# Fitting a minibinder to alanine racemase

We start with a 64-residue minibinder that lays a face of its β-sheet across a largely helical patch of alanine racemase from Chitinophagaceae.

Here is the target, possibly a single domain of the enzyme: MKQLSGNVSLLRPHVKTNKIAEVCQLMLDEGITKFKCATIAEAEMLALIKAPDVLLAYQPIGPKMQRLVNLVKAYPTTRFSCLLDNPGVAADLSAVAVKNGITLDVYIDLNIGMNRTGILPGDEVLALYTQALALPGLRLLGLHAYDGQIKETDVIKRKQQSDEGFAKVQALAGRVRLQLGVTPSL

And here is the starting design: RMRLKERMKAILAAKGFRAALLVLFDEESDLYTVNVWINEGNRVRPVKRRGTAEELIRRVEAIQ

This is the structural model for those sequences.
């Protein structure tokens, strides 16, 4: 794994279909520090093996907000984060974090043409970004974009679709810097 | 224009509000949109308005 990556600190493997703690431990032993997952159970397994950084790759709604809070409190040595793409949910998550006396780390989830989840990169992202920066109990880390739905088998076309998605993210990051005076993490 | 955002910030500060602002201009309609997030301690109250620069100044002045 180190041989295939020049800098493992940039990797964030998804644990979605591979829930074996021993495999994740091998990734940790190779210097991978960042993971993403789809469930609270996966996030807790990663925390039990002391993964430093775990992204819950969804926007928590309803009772999942409190479940995330409970997870954050139970495992203080792991940095947990989640996604946002809706201003109403951002306000609700802020209220839950404040009520529980914690700060929740968040990324804004961008829809760059995958049409699974996320907010389309435009004025509404700037509004959500500004709101999230202002909300108590939240720490906005930056932007998240998922390109795993590119299904094109032609290597040239697949690269083109990935480049187009990345260009949208870069343009939006530029607007964030210009309008808000901050540099988002990607 | 940047002066519009600065004026709105000054108005809100003079009324005693702590707030974040985002002001966007739509060239097709020649209208502005302002989003205001008023800090109320444990929560943030959103106010969103669209209009001419003059209309938005009046609406910001009217925020309670």
């Amino acid at each position: 794994m180190k041989q295939l990556s020049g800098n493992v600190s940039l990797l964030r493997p998804h644990v979605k279909t591979n829930k074996i703690a021993e495999v994740c431990q091998l990734m940790l032993d190779e210097g991978i520090t960042k993971f993403k997952c789809a469930t609270i159970a996966e996030a807790e397994m990663l925390a039990l093996i002391k993964a430093p950084d775990v992204l819950l790759a969804y926007q928590p709604i309803g009772p999942k907000m409190q479940r995330l809070v409970n997870l954050v409190k139970a495992y203080p040595t792991t940095r947990f984060s989640c996604l946002l793409d809706n201003p109403g949910v951002a306000a609700d998550l802020s209220a839950v974090a404040v009520k529980n006396g914690i700060t929740l780390d968040v990324y804004i989830d961008l829809n760059i043409g995958m049409n699974r989840t996320g907010i389309l990169p435009g004025d509404e992202v700037l509004a959500l970004y500004t709101q999230a920066l202002a909300l108590p109990g939240l720490r906005l880390l930056g932007l998240h974009a998922y390109d795993g739905q590119i299904k094109e088998t032609d290597v040239i076309k697949r690269k083109q679709q990935s480049d187009e998605g990345f260009a949208k993210v870069q343009a939006l990051a530029g607007r964030v810097r210009l309008q808000l005076g901050v540099t988002p993490s990607l | 224009r940047m002066r519009l955002k600065e004026r709105m910030k000054a108005i809100l500060a003079a009324k005693g509000f702590r707030a974040a602002l985002l002001v966007l201009f739509d060239e097709e309609s020649d209208l502005y949109t302002v989003n205001v997030w008023i800090n109320e301690g444990n929560r943030v109250r959103p106010v969103k308005r669209r209009g001419t620069a003059e209309e938005l100044i009046r609406r910001v002045e009217a925020i309670q």

On the binder's first strand, L22 rests against target L126, A127 and T130, while L24 meets target D123. From the second strand, W37 covers target A127, T130 and Q131, and from the third, V44 reaches target L135. All the structures and outcomes we discuss are computed, with no experiment behind them. Each variant is made from the best design so far, the incumbent, and compared with it.

## 1. N to M at position 42

Binder N42 sits in a loop and just grazes target V98 and P136. Methionine here is expected to lower affinity for the target. The variant cannot be placed reliably, but perhaps this loop prefers a polar side chain.

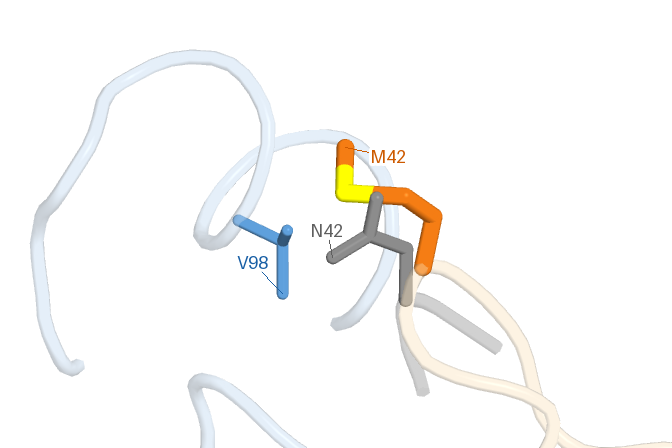
N to M at binder position 42 near target V98, with the old side chain gray, the new one orange and the target blue. Each close-up shows one of several predicted models, with close polar atoms joined by dashes; the discussion ignores those that don't recur across predictions.

## 2. N to F at position 42

The same asparagine, at the fringe of target V98 and P136, now becomes aromatic. Against the target, this makes for a worse predicted binder. Again the binding geometry is uncertain. Both results suggest that nearby nonpolar residues are not reason enough to make this loop hydrophobic, and N42 stays.

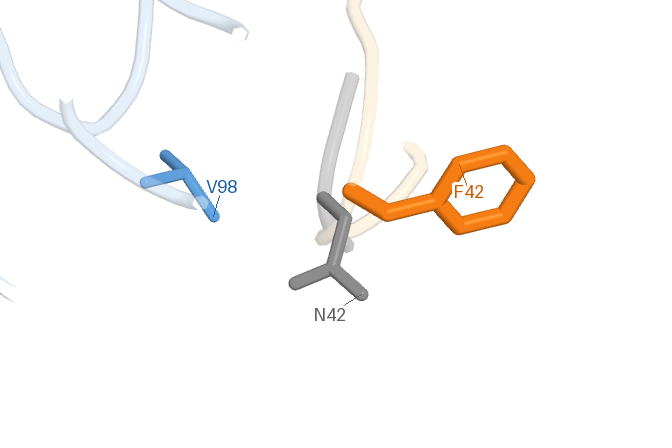
N to F at binder position 42, with target V98.

## 3. V to A at position 44

On the third strand, binder V44 leans on target L135. With alanine, the binder is likely tighter than the incumbent. A44 touches both A134 and L135 of the target. Elsewhere, binder A20 gains contact with target T130, and binder N39 hydrogen-bonds to the backbone of target A134 and meets P136. Trimming the side chain seems to let the sheet settle closer. We carry A44 forward.

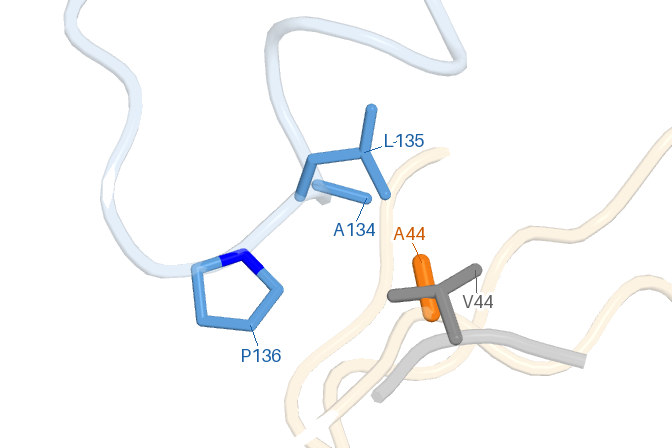
V to A at binder position 44, with target A134, L135 and P136.

## 4. W to F at position 37

In the incumbent, W37 on the second strand lies over target T130, Q131 and A134. Phenylalanine is expected to raise affinity. It keeps T130 and Q131 and gives up A134, so added contact cannot explain the gain; the smaller ring may simply fit more comfortably. F37 joins the incumbent.

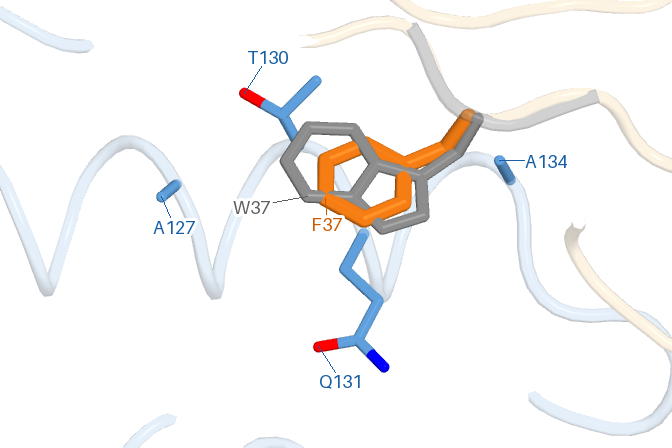
W to F at binder position 37, with target A127, T130, Q131 and A134.

## 5. A to S at position 20

Binder A20, on the first strand, sets its methyl group against target T130. Serine makes for a much worse binder in the prediction. No dependable arrangement emerges, though burying a hydroxyl without a suitable partner could be the cost. We keep alanine.

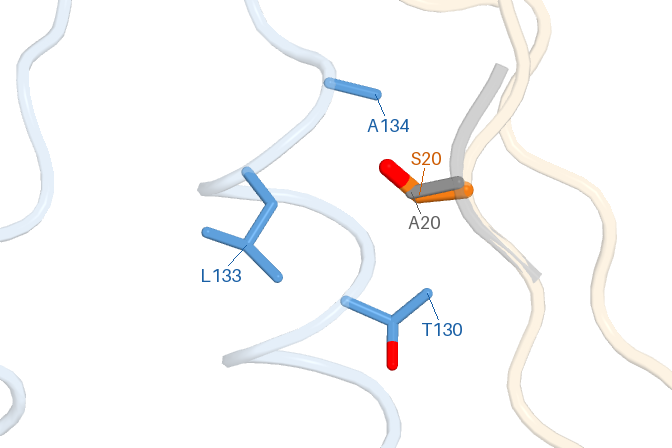
A to S at binder position 20, overlaid on the incumbent's pose, with target T130, L133 and A134.

## 6. F to Y at position 37

Back to binder F37, whose ring contacts target T130 and Q131. With tyrosine, binding is likely far looser than the incumbent's, and the complex is poorly defined. The larger tryptophan is accommodated here, so the likelier problem is the hydroxyl at the ring's tip, which may clash or lose its water. Phenylalanine remains.

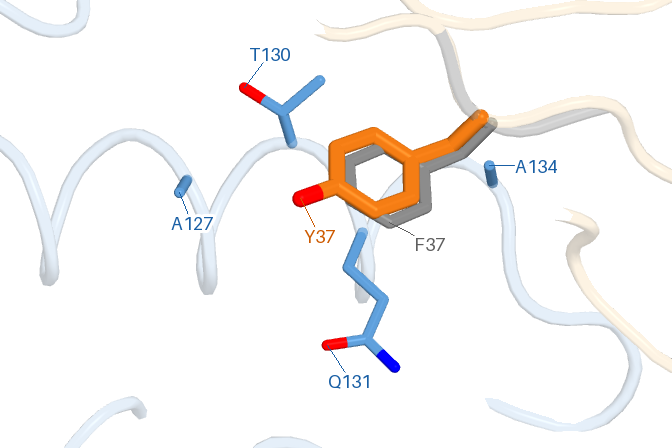
F to Y at binder position 37, with target A127, T130, Q131 and A134.

## 7. K to R at position 5

In the binder's first helix, K5 hydrogen-bonds to the backbone of target Q179. Arginine is expected to raise affinity for the target. It preserves that bond and also lies against target L180. Its longer reach and flat guanidinium group plausibly let it do both jobs. R5 goes forward.

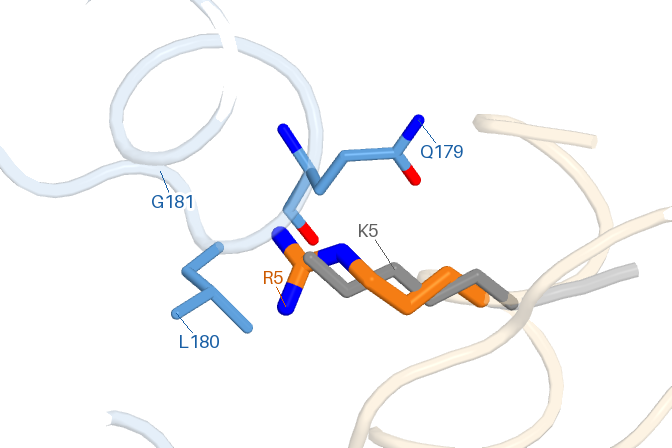
K to R at binder position 5, with target Q179, L180 and G181.

## 8. N to R at position 39

Binder N39, on the second strand, bonds to the backbone of target A134 and rests on P136. Against the target, arginine makes for a far worse predicted binder. The P136 contact survives and binder N42 now meets target V98, but the hydrogen bond is gone. Arginine is probably too long to present a donor where the short amide does, so N39 stays.

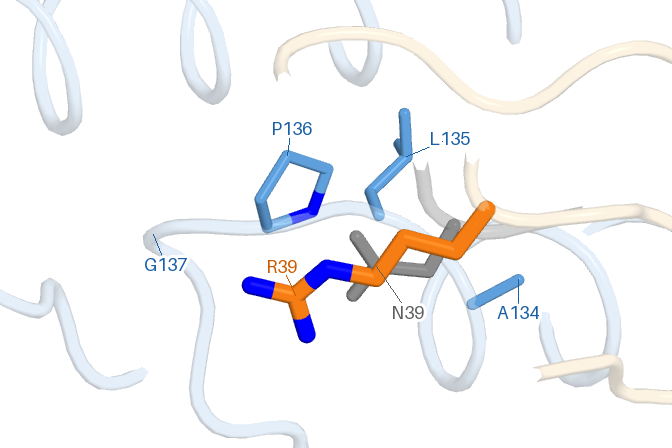
N to R at binder position 39, with target A134, L135, P136 and G137.

## 9. N to I at position 39

Take that asparagine again, with its bond to target A134 and its contact with P136. The isoleucine variant likely binds far more loosely than the incumbent. Its placement is unresolved, but this side chain cannot donate a hydrogen bond. Both replacements therefore point to that bond as a reason to keep asparagine.

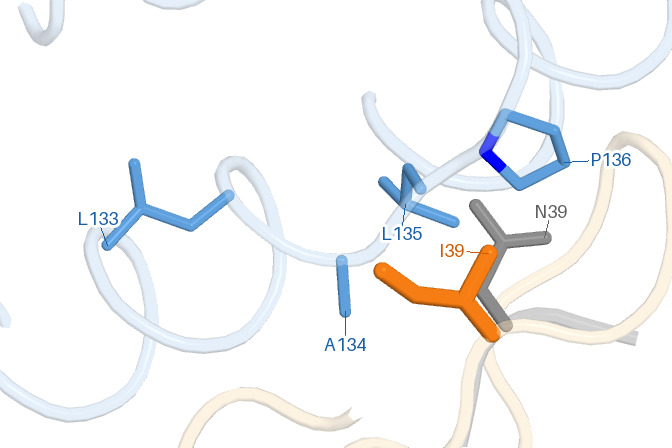
N to I at binder position 39, overlaid on the incumbent's pose, with target L133, A134, L135 and P136.

## 10. G to M at position 41

Binder G41 is a loop residue that only brushes target V98 and P136. Methionine is expected to lower affinity sharply. We have no trustworthy complex to inspect, but glycine allows backbone angles that other residues resist, and the loop may need them. Glycine is retained.

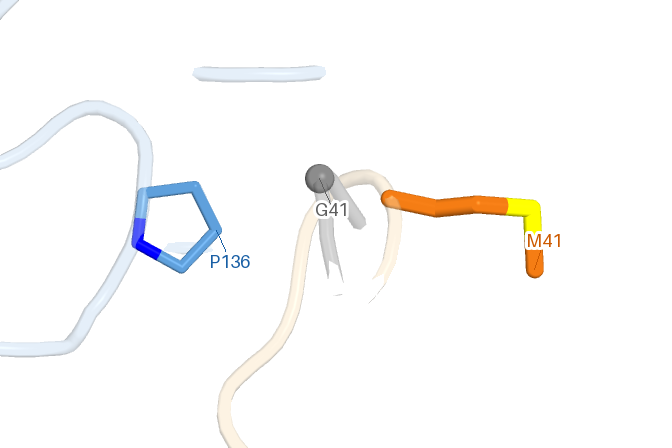
G to M at binder position 41, overlaid on the incumbent's pose, with target P136.

## 11. L to V at position 21

On the first strand, binder L21 makes only glancing contact with target T130 and L180. Valine makes for an essentially unchanged binder, as modelled. It skims the same residues, suggesting that leucine's extra length contributes little. The incumbent keeps L21.

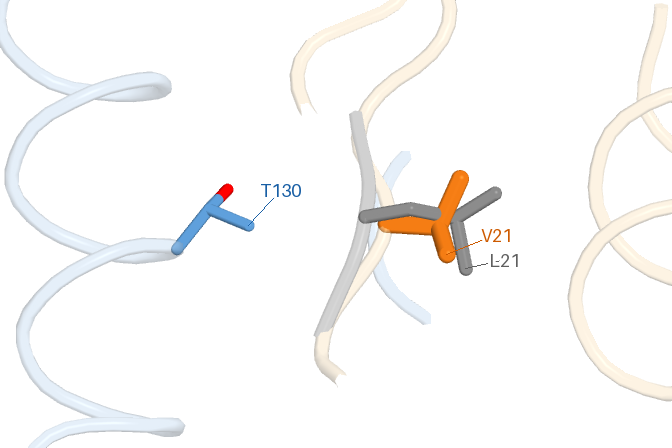
L to V at binder position 21, with target T130.

## 12. L to Y at position 21

Now that leucine, still lightly touching target T130 and L180, becomes tyrosine. This binder is likely much looser than the incumbent. Y21 grazes those residues plus target Q179, and binder L22 also gains Q179, so the contacts do not explain the loss. Perhaps the bulky ring disturbs the binder's own packing. We leave it behind.

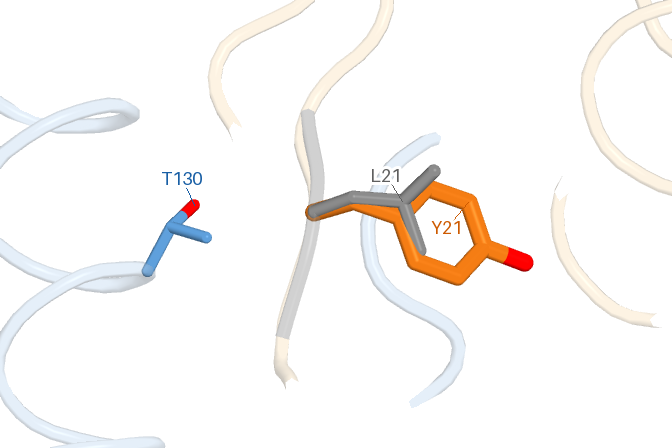
L to Y at binder position 21, with target T130.

## 13. N to E at position 35

Binder N35, on the second strand, scarcely reaches target T130. Glutamate is expected to reduce affinity greatly, and the variant finds no clear seat on the target. A negative charge may be costly beside a closely packed interface. Asparagine stays.

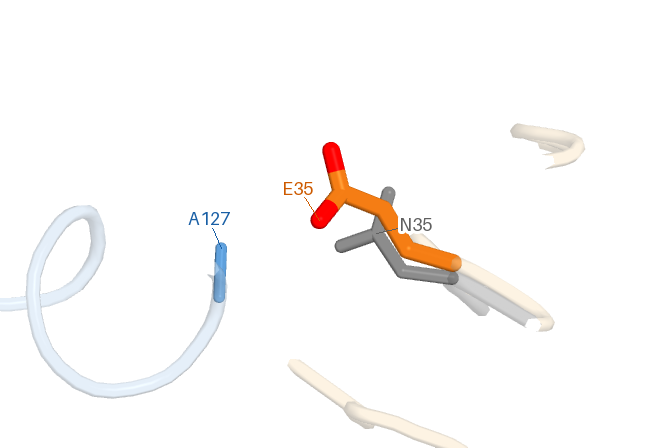
N to E at binder position 35, overlaid on the incumbent's pose, with target A127.

## 14. L to I at position 22

Binder L22 now nestles among target L126, A127, T130 and L180. Its isomer isoleucine makes for a far worse predicted binder, with no reliable contacts to read. The two are similar in size and hydrophobicity, so shape is the probable cause: isoleucine branches right next to the backbone. We keep leucine.

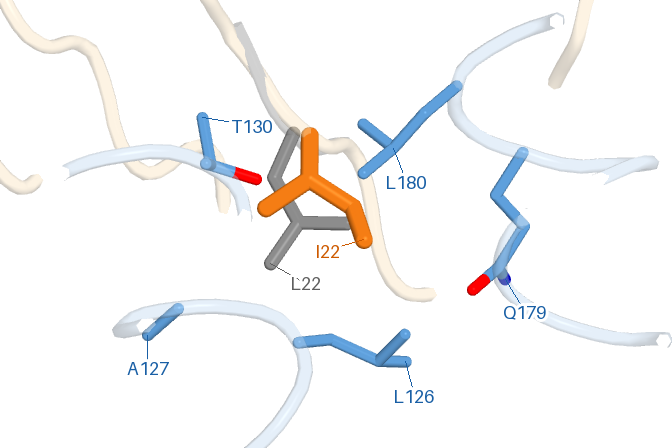
L to I at binder position 22, with target L126, A127, T130, Q179 and L180.

## 15. A to I at position 44

Binder A44 sits against target A134 and L135. With isoleucine, binding is likely far weaker than the incumbent's. The docking is uncertain, but the predictions follow size: alanine beats valine, and the larger isoleucine falls well behind alanine. Bulk here probably props the sheet away from the target, and A44 remains.

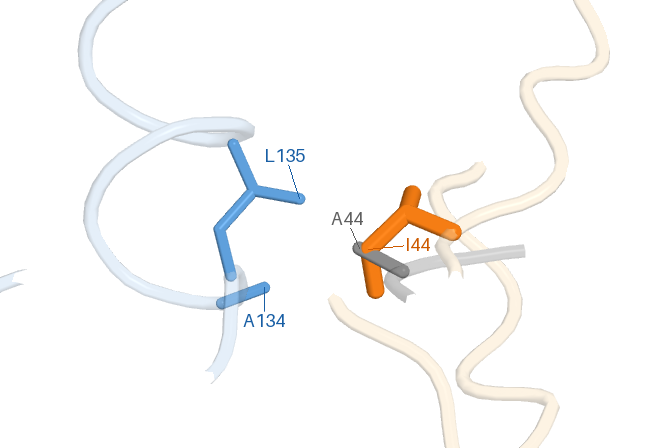
A to I at binder position 44, with target A134 and L135.

## 16. L to R at position 24

On the first strand, binder L24 lies against target D123. Arginine is expected to lower affinity substantially. You might picture a salt bridge to the aspartate, but no convincing complex supports one. Leucine's nonpolar packing may matter more than an opposite charge, and we retain it.

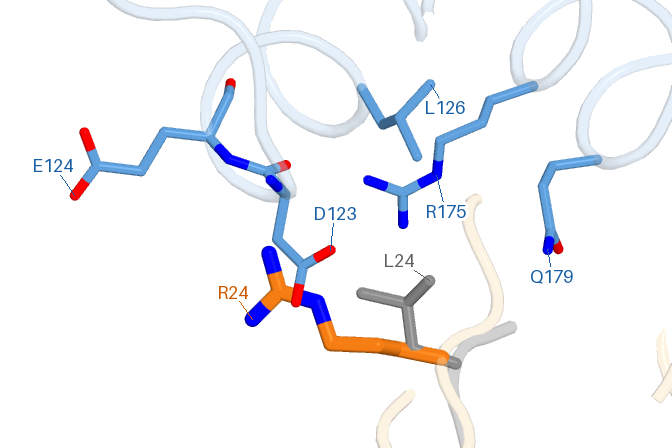
L to R at binder position 24, overlaid on the incumbent's pose, with target D123, E124, L126, R175 and Q179.

## 17. R to Y at position 1

At the binder's N-terminus, R1 has no lasting contact with the target. Tyrosine makes for a worse predicted binder. It does reach target Q179, which leaves the decline unexplained by contacts. Arginine stays.

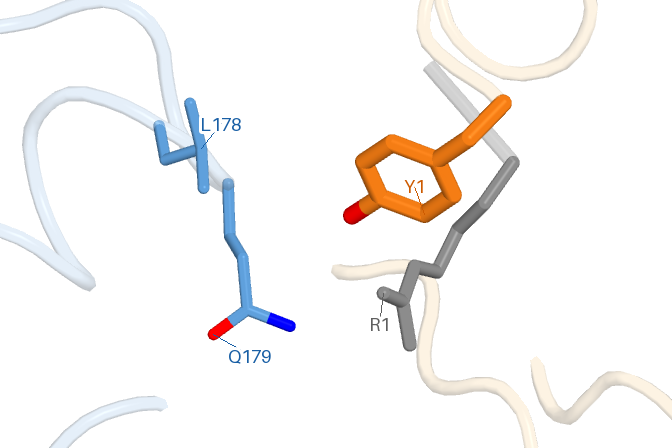
R to Y at binder position 1, with target L178 and Q179.

## What this target wants from a binder

The best design overall combines V to A at position 44, W to F at position 37 and K to R at position 5. It is predicted to bind far better than the starting design, through a confidently modelled interface.

Its sequence is: RMRLRERMKAILAAKGFRAALLVLFDEESDLYTVNVFINEGNRARPVKRRGTAEELIRRVEAIQ

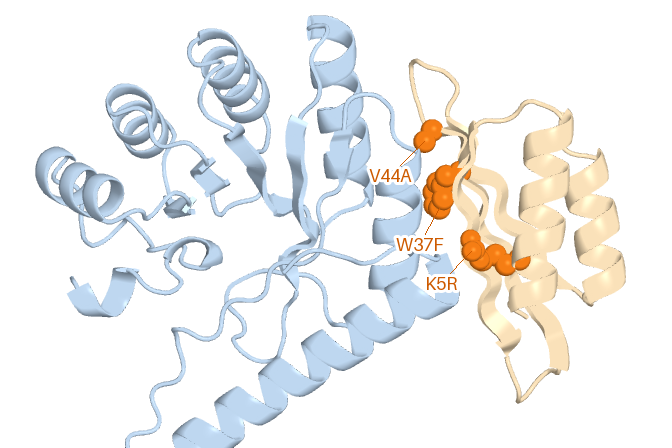
The whole final complex, with the target pale blue, the binder pale orange and side chains that differ from the start as orange spheres.

The predictions favor a close-fitting, mostly nonpolar sheet over the target helix around T130. On the binder, that means leucine at 22 and 24, phenylalanine at 37, and small alanines at 20 and 44. They also favor hydrogen bonds to the target's backbone, from binder N39 to A134 and from binder R5 to Q179. The binder's helix adds packing, with R5 against target L180 and M2 against target L178.

What should we avoid? The predictions go against hydroxyls at binder positions 20 and 37, isoleucine's branching at 22, extra bulk at 21 and 44, arginine at 24, glutamate at 35, and losing the hydrogen bond at 39. At the margins, they prefer the binder's R1, G41 and N42 to the large hydrophobic or aromatic residues tried there.